# Fitting a nanobody to a DUF1811 protein

A glutamate stands on a helix of the target, with a valine one turn to one side and neighbouring tyrosines to the other. The target is a DUF1811 domain-containing protein from Bacillales, and the binder is a nanobody. All structures and binding effects described here are calculated, and none is measured.

Target sequence: MRYSDMNEIELVKETERLRREAKRKVNEGKFHEVNVLEQKYYFAKSYLMNPEDIEPGTVYHVHGEAGIFKVNFVRGVMAWGYVNNQHPEVAFPIGRLYRPDWSDKGDCNE

Starting nanobody: QVQLQESGGGLVQPGGSLRLSCAASGTIDGPLSMGWYRQAPGKERELVASITPVLNTNYAESVEGRFTISRDNVKNTLYLQMNSLKPEDTAMYYCRDLDTGSWGQGTQVTVSS

This is the structural model for those sequences.
């Protein structure tokens, strides 16, 4: 089943499964399998997010990449932009993005 | 929830070395990626180094060649080896689980001439 066809409950279960499997494969030293599981995890996570929460013009860090990614636009679950203001424009799943200073969002929805 | 505990900070002379540790504990499938951040007085918190479970590392330009991030996947422990320390490295250093966004409490590093 494609992630785009899954509901929220199915996607949450899939992300939890992928993290558990990735931890097991790390402990077994199977790093090529871990890399595949990480890519699936971030792609599935992207479908749990609202693309409108990714703001064009804002800078993010990207899991597994160096530098700062500045988003130009979001299309579907993919954010397009420039790493370190350098060509070419590249795309990442939005679930692979994280803010440099996450605490500044006022994450207290408590 | 992953719980993160930093240690190893302290006072050191310029040119010196420190090794920071971050122990991850709690109920979890383990973090997929982890990082070290720092916050100097009056500045924003910035990413210093990150490492993936496959040991792919990334560094801020200001620390590349001087700092080394590593991890022990069996112990769920993250390390930052800091060599050739400079006064501008003075900051509170934080461990972060980059997948959940969880932070440690921080450990102070002070480099004083």
């Amino acid at each position: 089943m494609r992630y785009s066809d899954m509901n929220e409950i199915e996607l949450v279960k899939e992300t939890e499964r992928l993290r558990r499997e990735a931890k097991r494969k790390v402990n077994e030293g199977k790093f090529h399998e871990v890399n595949v599981l990480e890519q699936k995890y971030y792609f599935a996570k992207s479908y749990l997010m609202n693309p409108e929460d990714i703001e064009p013009g804002t800078v993010y860090h990207v899991h597994g990449e160096a530098g700062i990614f500045k988003v130009n636009f979001v299309r579907g679950v993919m954010a397009w932009g420039y790493v370190n203001n350098q060509h070419p424009e590249v795309a990442f799943p939005i679930g692979r993005l994280y803010r440099p200073d996450w605490s500044d969002k006022g994450d207290c929805n408590e | 929830q992953v719980q993160l505990q930093e240690s190893g900070g302290g006072l050191v002379q310029p040119g010196g070395s420190l090794r920071l540790s971050c122990a991850a504990s709690g109920t979890i499938d383990g973090p997929l990626s982890m990082g070290w951040y720092r916050q100097a007085p009056g500045k924003e918190r910035e990413l210093v180094a990150s490492i993936t479970p496959v040991l792919n590392t990334n560094y801020a330009e200001s620390v590349e060649g001087r700092f080394t991030i590593s991890r022990d996947n069996v112990k769920n422990t993250l390390y930052l080896q800091m060599n050739s320390l400079k006064p501008e490295d003075t900051a509170m250093y934080y461990c972060r689980d980059l997948d959940t966004g969880s932070w440690g409490q921080g450990t102070q590093v002070t480099v004083s001439s």

Each variant is made from, and compared with, the best design so far, called the template. Mutations are always in the nanobody, and numbering is sequential along each chain.

## 1. Pro53→Leu

Pro53 lies in CDR2, and its contacts are unknown because the starting design cannot be placed reliably on the target. With leucine, the nanobody is predicted to bind better, and this variant becomes the template. Leu53 rests against the target's Ala22, Val26 and Val34, a nonpolar patch that probably gives the loop an anchor.

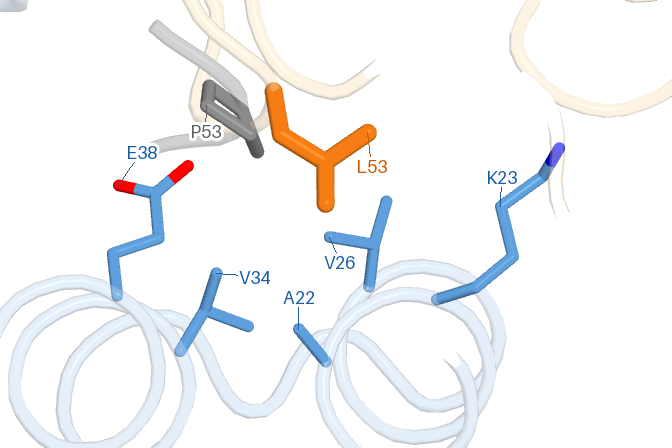
Pro53→Leu near target Ala22, Val26 and Val34, with the old side chain gray, the new one orange and target residues blue. The close-ups each come from a single predicted structure, whose polar contacts are dashed; only those that persist from model to model count as bonds in the text.

## 2. Asp29→Tyr

In CDR1, Asp29 leans on the target's Arg20 and hydrogen-bonds through its backbone to Lys23. Predicted binding is essentially unchanged, so the template stays. Tyrosine keeps only the Arg20 contact, and nanobody Leu32 leaves target Arg19, apparently at little cost.

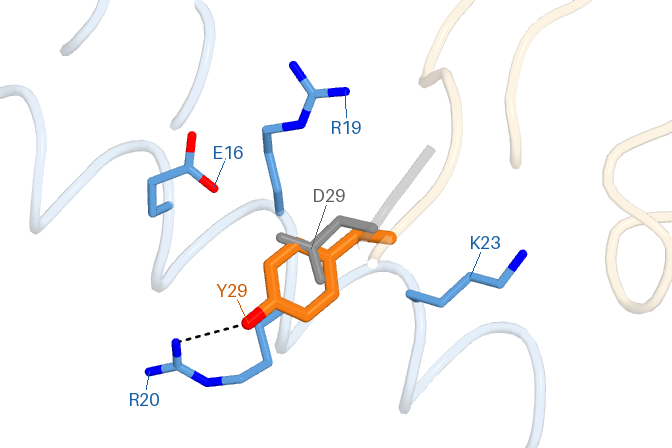
Asp29→Tyr beside target Arg19, Arg20 and Lys23.

## 3. Val54→Ser

Val54, in CDR2, touches the target's Phe31 and Val34. The serine variant is expected to be a much stronger binder and takes over as the template. Ser54 fits against target Val34 and Asn35, and both its backbone and its hydroxyl hydrogen-bond to Glu38. The smaller side chain may let the loop settle close to that carboxylate.

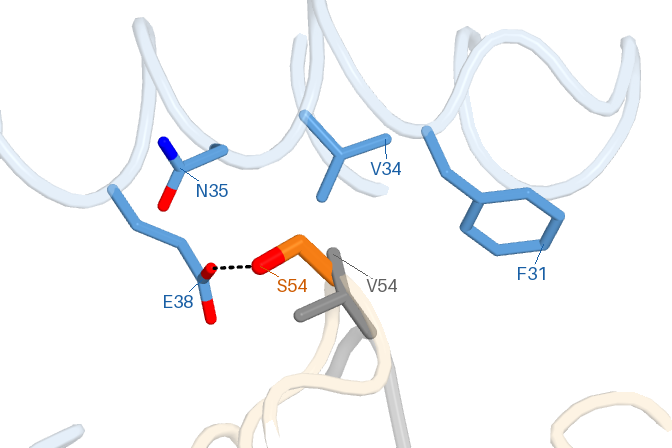
Val54→Ser among target Phe31, Val34, Asn35 and Glu38.

## 4. Ser54→Gly

This mutation removes the side chain that meets target Val34, Asn35 and Glu38. The variant is predicted to bind about as well, and serine is retained. Glycine preserves the backbone bond to Glu38, while nanobody Asn56 gains a hydrogen bond to Asn35. Small size and backbone placement therefore seem to matter more than the hydroxyl.

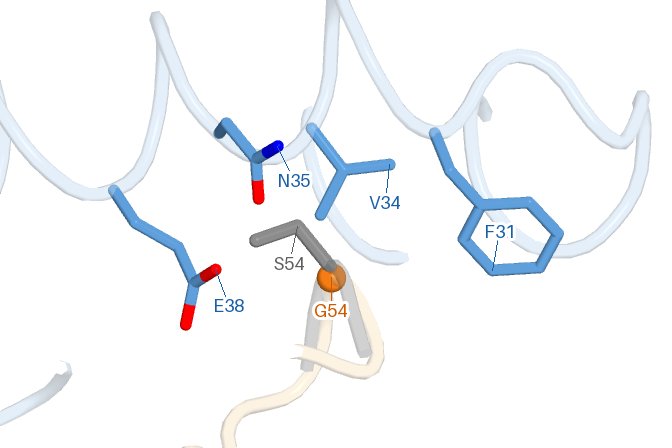
Ser54→Gly with target Val34, Asn35 and Glu38.

## 5. Thr52→Glu and Gly101→Gln

Thr52 in CDR2 only grazes target Glu38 and Gly64, and Gly101 in CDR3 has no lasting contact. The pair is predicted to bind worse and is dropped. Glu52 hydrogen-bonds to target Tyr42 and the Gly64 backbone, and Gln101 reaches target Tyr98 and Arg99. However, Glu52 also brings a negative charge close to Glu38. Repulsion is a plausible cause, though neither mutation is tested alone.

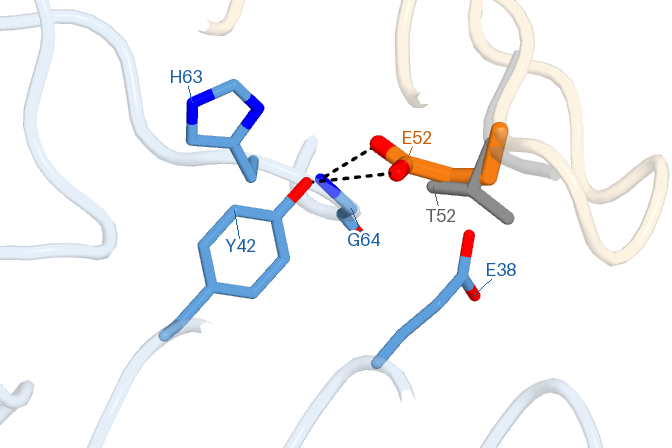
Thr52→Glu near target Glu38, Tyr42 and Gly64.

## 6. Gly30→Arg

The backbone of Gly30, in CDR1, hydrogen-bonds to target Arg19. Arginine makes no real difference to predicted binding and is not adopted. It keeps that bond, lies along target Lys23 and hydrogen-bonds to Asn27. Extra contacts need not add up to a better design.

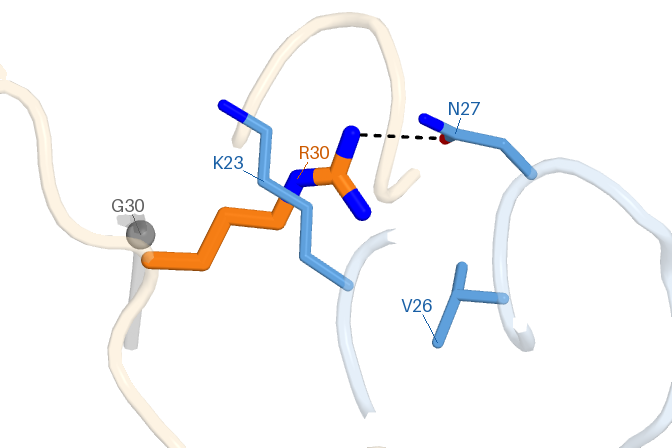
Gly30→Arg beside target Lys23, Val26 and Asn27.

## 7. Thr52→Pro

Thr52, with its light touch on target Glu38 and Gly64, now changes alone. A weaker binder is expected, so threonine stays. Proline just brushes Glu38, and several contacts elsewhere disappear, including that of nanobody Leu53 with target Val34. The rigid ring may distort CDR2 and unseat its neighbour.

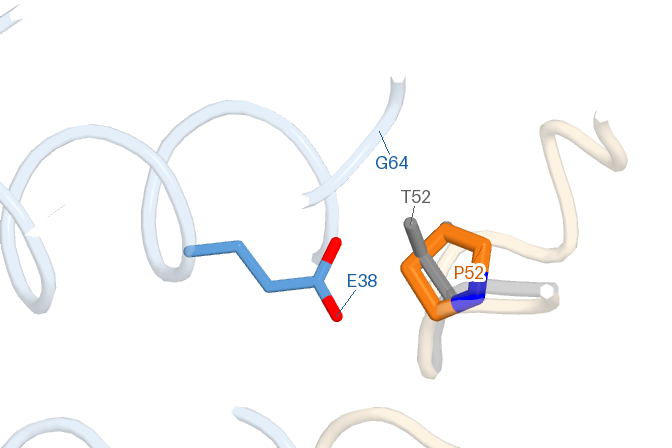
Thr52→Pro with target Glu38 and Gly64.

## 8. Leu53→Val and Ser54→Thr

In the template, Leu53 covers target Ala22, Val26, Val34 and Glu38, Ser54 meets Val34 and Asn35, and both hydrogen-bond to Glu38. This variant is predicted to bind far worse and is discarded. Val53 reaches only Val26, Thr54 only Val34, and their bonds to Glu38 vanish. Branching next to the backbone may crowd the loop, but the blame cannot be divided between the mutations.

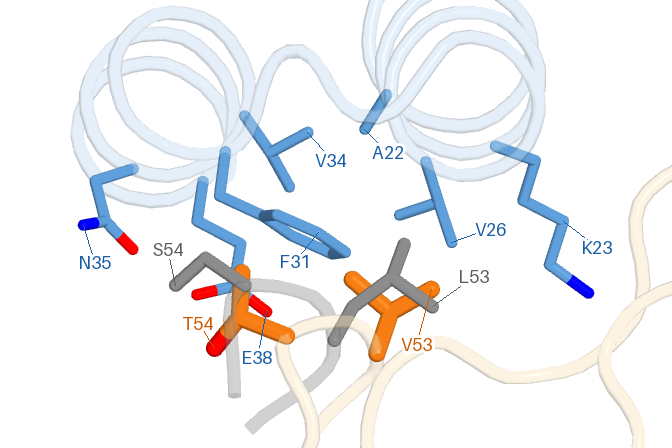
Leu53→Val and Ser54→Thr facing target Val26, Val34 and Glu38.

## 9. Leu53→His and Thr100→Val

Leu53 sits on the target's nonpolar patch, whereas Thr100 in CDR3 has no stable partner. Together the mutations give what is expected to be a much weaker binder, and the template stands. His53 keeps the backbone bond to target Glu38 and touches Lys23 and Val26, but loses Ala22 and Val34. Val100 also finds no partner. The polar ring is the likelier cause, although it is not isolated.

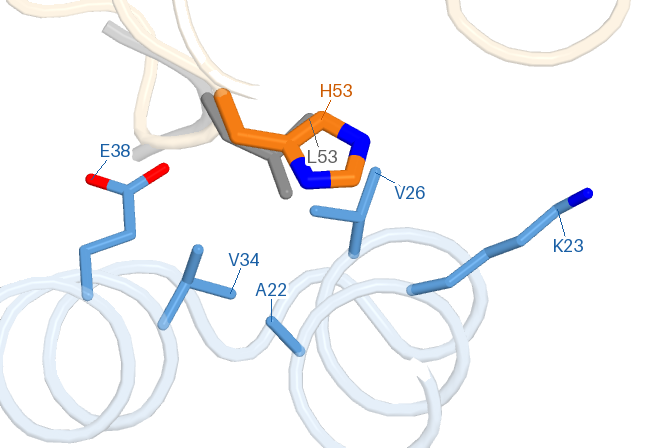
Leu53→His near target Ala22, Lys23, Val26 and Val34.

## 10. Leu53→Ala

Here the side chain spanning target Ala22, Val26 and Val34 shrinks to a methyl group. Alanine is predicted to bind worse, so leucine remains. The backbone bond to target Glu38 survives, but the packing is gone, which suggests that leucine's nonpolar bulk contributes in its own right.

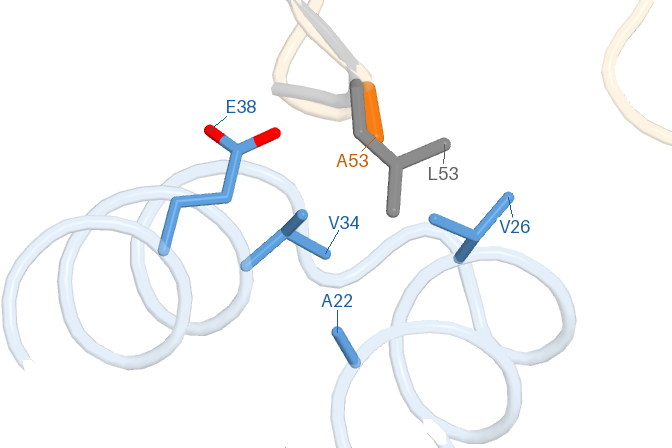
Leu53→Ala with target Ala22, Val26, Val34 and Glu38.

## 11. Leu53→Phe and Asn56→Tyr

Aromatic rings replace Leu53, on the nonpolar patch, and Asn56, which rests on target Gly64. The result is expected to be a far weaker binder and is set aside. Yet Phe53 retains leucine's contacts and adds target Lys23, while Tyr56 extends to Glu65 and hydrogen-bonds to the Ala66 backbone. Nanobody Asn58 loses its packing on Ala66, but the contacts hardly explain so large a drop. Either ring could be too bulky.

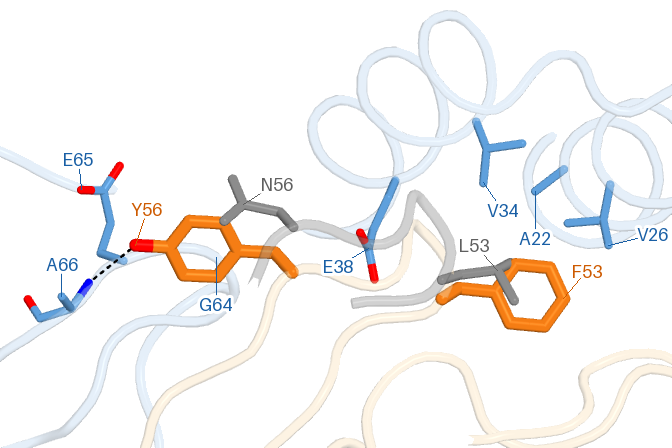
Leu53→Phe and Asn56→Tyr with target Val26, Val34, Gly64, Glu65 and Ala66.

## 12. Ser54→Gly and Gly101→Asn

Ser54 hydrogen-bonds to target Glu38, and Gly101 has no regular contact. Predicted binding holds level, and neither mutation is kept. Gly54 again preserves the backbone bond, consistent with a small residue being enough, while Asn101 merely skims target Trp102.

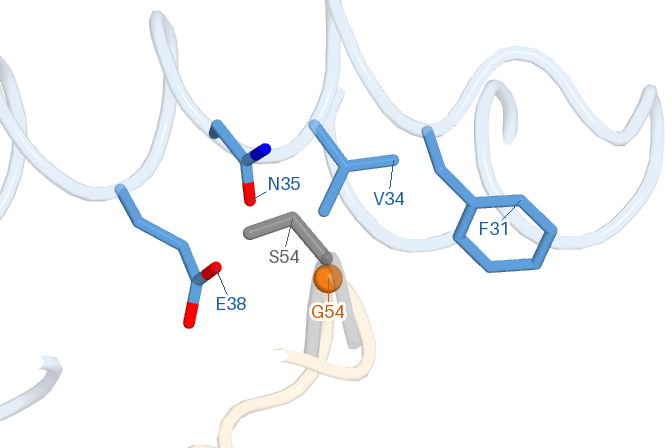
Ser54→Gly next to target Val34, Asn35 and Glu38.

## 13. Gly101→Arg

Gly101, which does not engage the target, now takes a long, charged side chain. The variant is expected to bind much like the template, which is kept. Arg101 finds no steady partner either, and a new salt bridge between nanobody Asp99 and target Lys45 brings no evident gain.

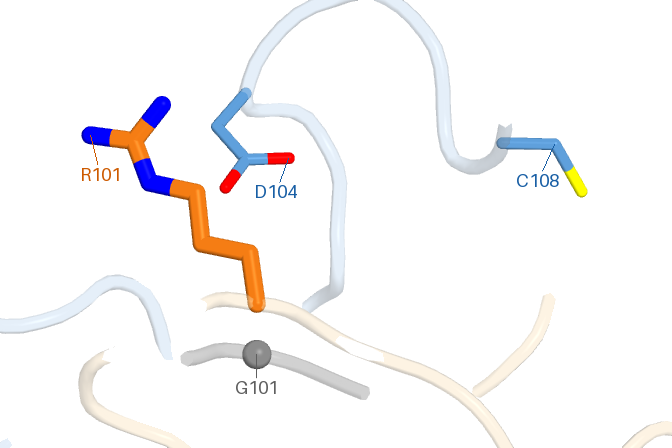
Gly101→Arg with target Asp104 and Cys108.

## 14. Leu55→Gly

Leu55 in CDR2 lies against target Phe31. Removing its side chain leaves predicted binding about the same, and the template is unchanged. Glycine loses the contact, so this nonpolar pairing appears more dispensable than the one at position 53.

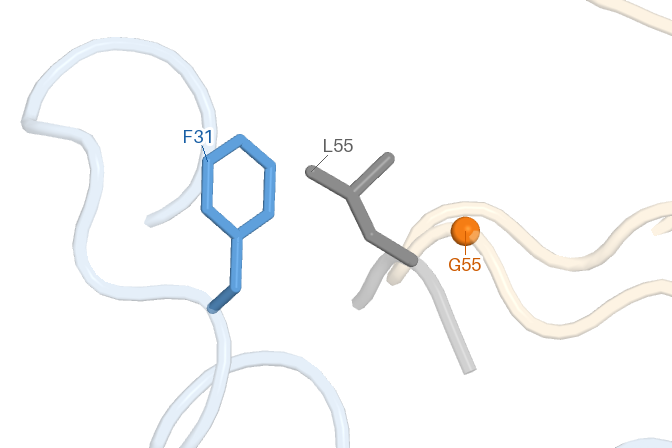
Leu55→Gly beside target Phe31.

## 15. Ser54→Arg

Arginine replaces the serine that nestles against target Val34 and Asn35 and bonds to Glu38. It is predicted to bind much worse and is rejected. Despite its complementary charge, Arg54 loses the bonds to Glu38 and hydrogen-bonds to Asn35 instead, while nanobody Leu53 slips off Val34. The space is probably too tight for a long side chain.

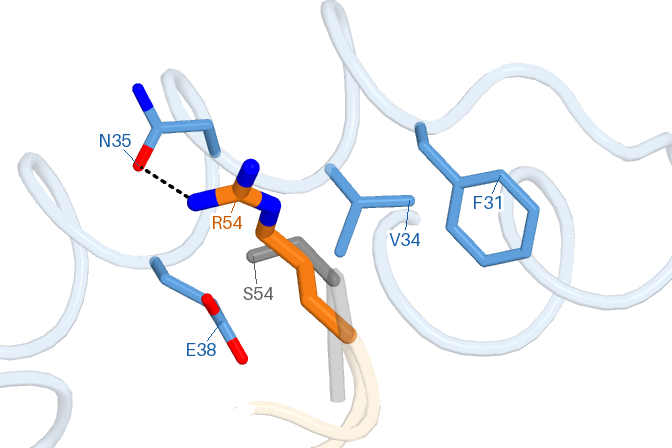
Ser54→Arg among target Val34, Asn35 and Glu38.

## 16. Arg96→Lys

Arg96 in CDR3 hydrogen-bonds to the backbone of target Arg99. No clear change in binding is predicted, and arginine stays. Lysine makes only glancing contact with target Trp102, but nanobody Tyr37 picks up a bond to the Arg99 backbone, which may compensate.

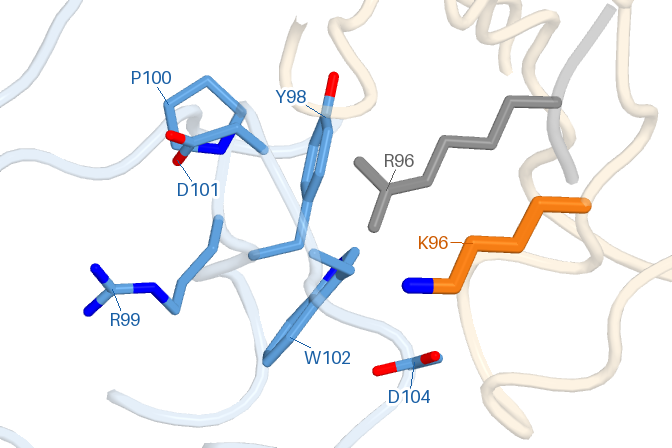
Arg96→Lys by target Arg99, Asp101 and Trp102.

## 17. Pro31→Ser and Asn56→Ile

Pro31 in CDR1 has no persistent contact, and Asn56 touches target Gly64. This variant is expected to be a stronger binder, and both mutations enter the template. The Ser31 backbone hydrogen-bonds to target Lys23, Ile56 stays on Gly64, and nanobody Trp103 gains contact with target Asp101. A more flexible CDR1 or a less polar surface against Gly64 could help, but their effects cannot be separated.

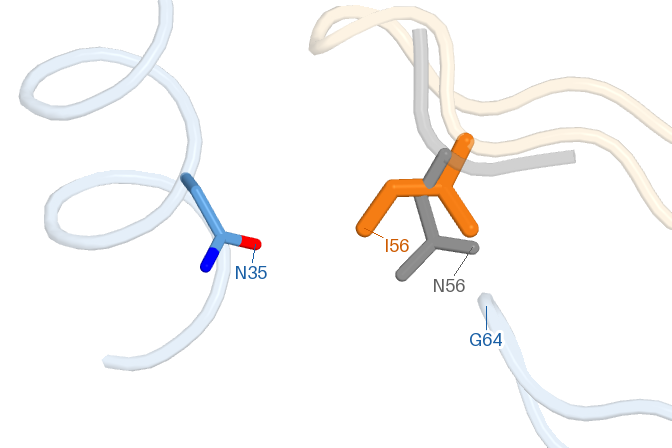
Asn56→Ile near target Asn35 and Gly64.

## 18. Leu53→Lys

Leu53 now contacts target Ala22, Lys23, Val26 and Val34, with its backbone bonded to Glu38. With lysine the nanobody is predicted to bind far worse, so leucine is kept. The variant has no reliable docking position from which to read contacts. A charge on the nonpolar patch, close to target Lys23, is probably poorly tolerated.

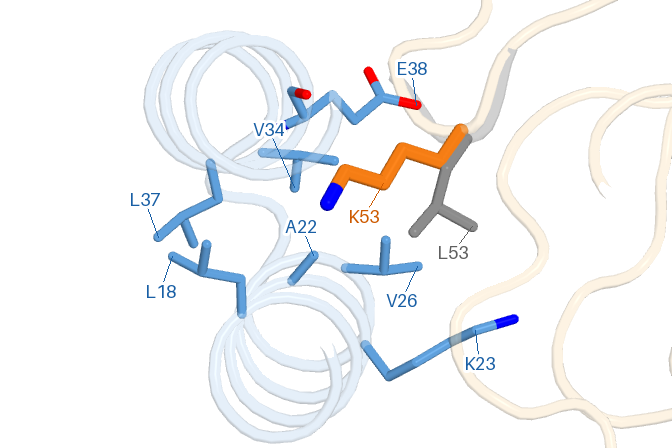
Leu53→Lys, overlaid on the template's pose, with target Ala22, Lys23, Val26 and Val34.

## 19. Asp29→Tyr

In the current template, Asp29 rests on target Lys23 and bonds to it through the backbone. Tyrosine once more leaves predicted binding about level and is not carried forward. It spreads over target Arg19, Arg20 and Lys23 and hydrogen-bonds to Arg20, but the backbone bond and some packing elsewhere are lost, perhaps an even trade.

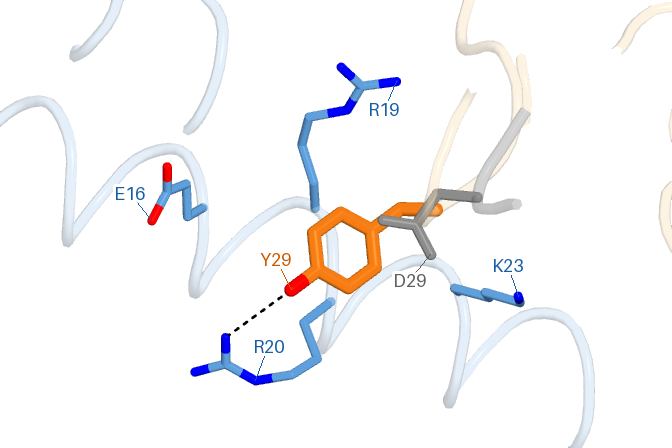
Asp29→Tyr alongside target Arg19, Arg20 and Lys23.

## What the predictions favor

The best design is variant 17, which carries Pro31→Ser, Pro53→Leu, Val54→Ser and Asn56→Ile. It is predicted to bind far better than the starting nanobody, and its interface is modelled with confidence.

Final nanobody: QVQLQESGGGLVQPGGSLRLSCAASGTIDGSLSMGWYRQAPGKERELVASITLSLITNYAESVEGRFTISRDNVKNTLYLQMNSLKPEDTAMYYCRDLDTGSWGQGTQVTVSS

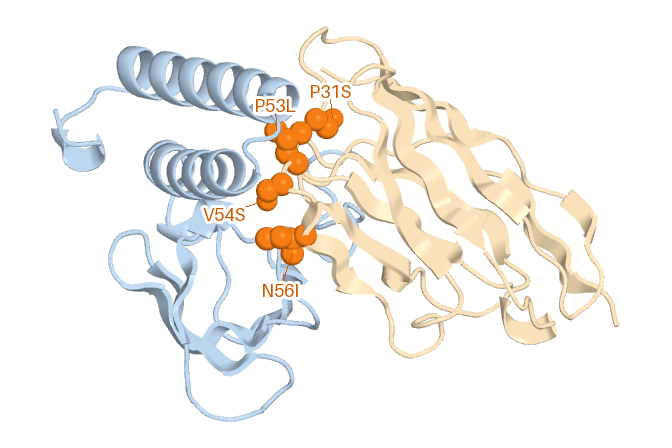
The final complex, with the target pale blue, the nanobody pale orange and the mutated side chains as orange spheres.

The predictions place the core of the interface in CDR2. They favor a medium-sized aliphatic side chain at position 53, with leucine covering target Ala22, Val26 and Val34. Position 54 suits a very small residue, serine or glycine, so that the backbone at both positions can hydrogen-bond to target Glu38. Ser31 and Ile56 are favored as a pair, next to target Lys23 and Gly64 respectively.

Around this core, nanobody Ser33 and Asp99 hydrogen-bond to target Tyr42, and Tyr37, Arg96, Leu98 and Trp103 meet the target loop from Tyr98 to Trp102. Nanobody positions 29, 30, 55, 96 and 101 each tolerate a substitution without predicted gain.

The predictions argue against proline, alanine or lysine at 53, valine or arginine at 54, and proline at 52. Valine or a ring at 53, threonine at 54 and glutamate at 52 are also suspect, though they appear only in paired mutations. Above all, the models favor a CDR2 that fills the nonpolar patch without crowding its own approach to target Glu38.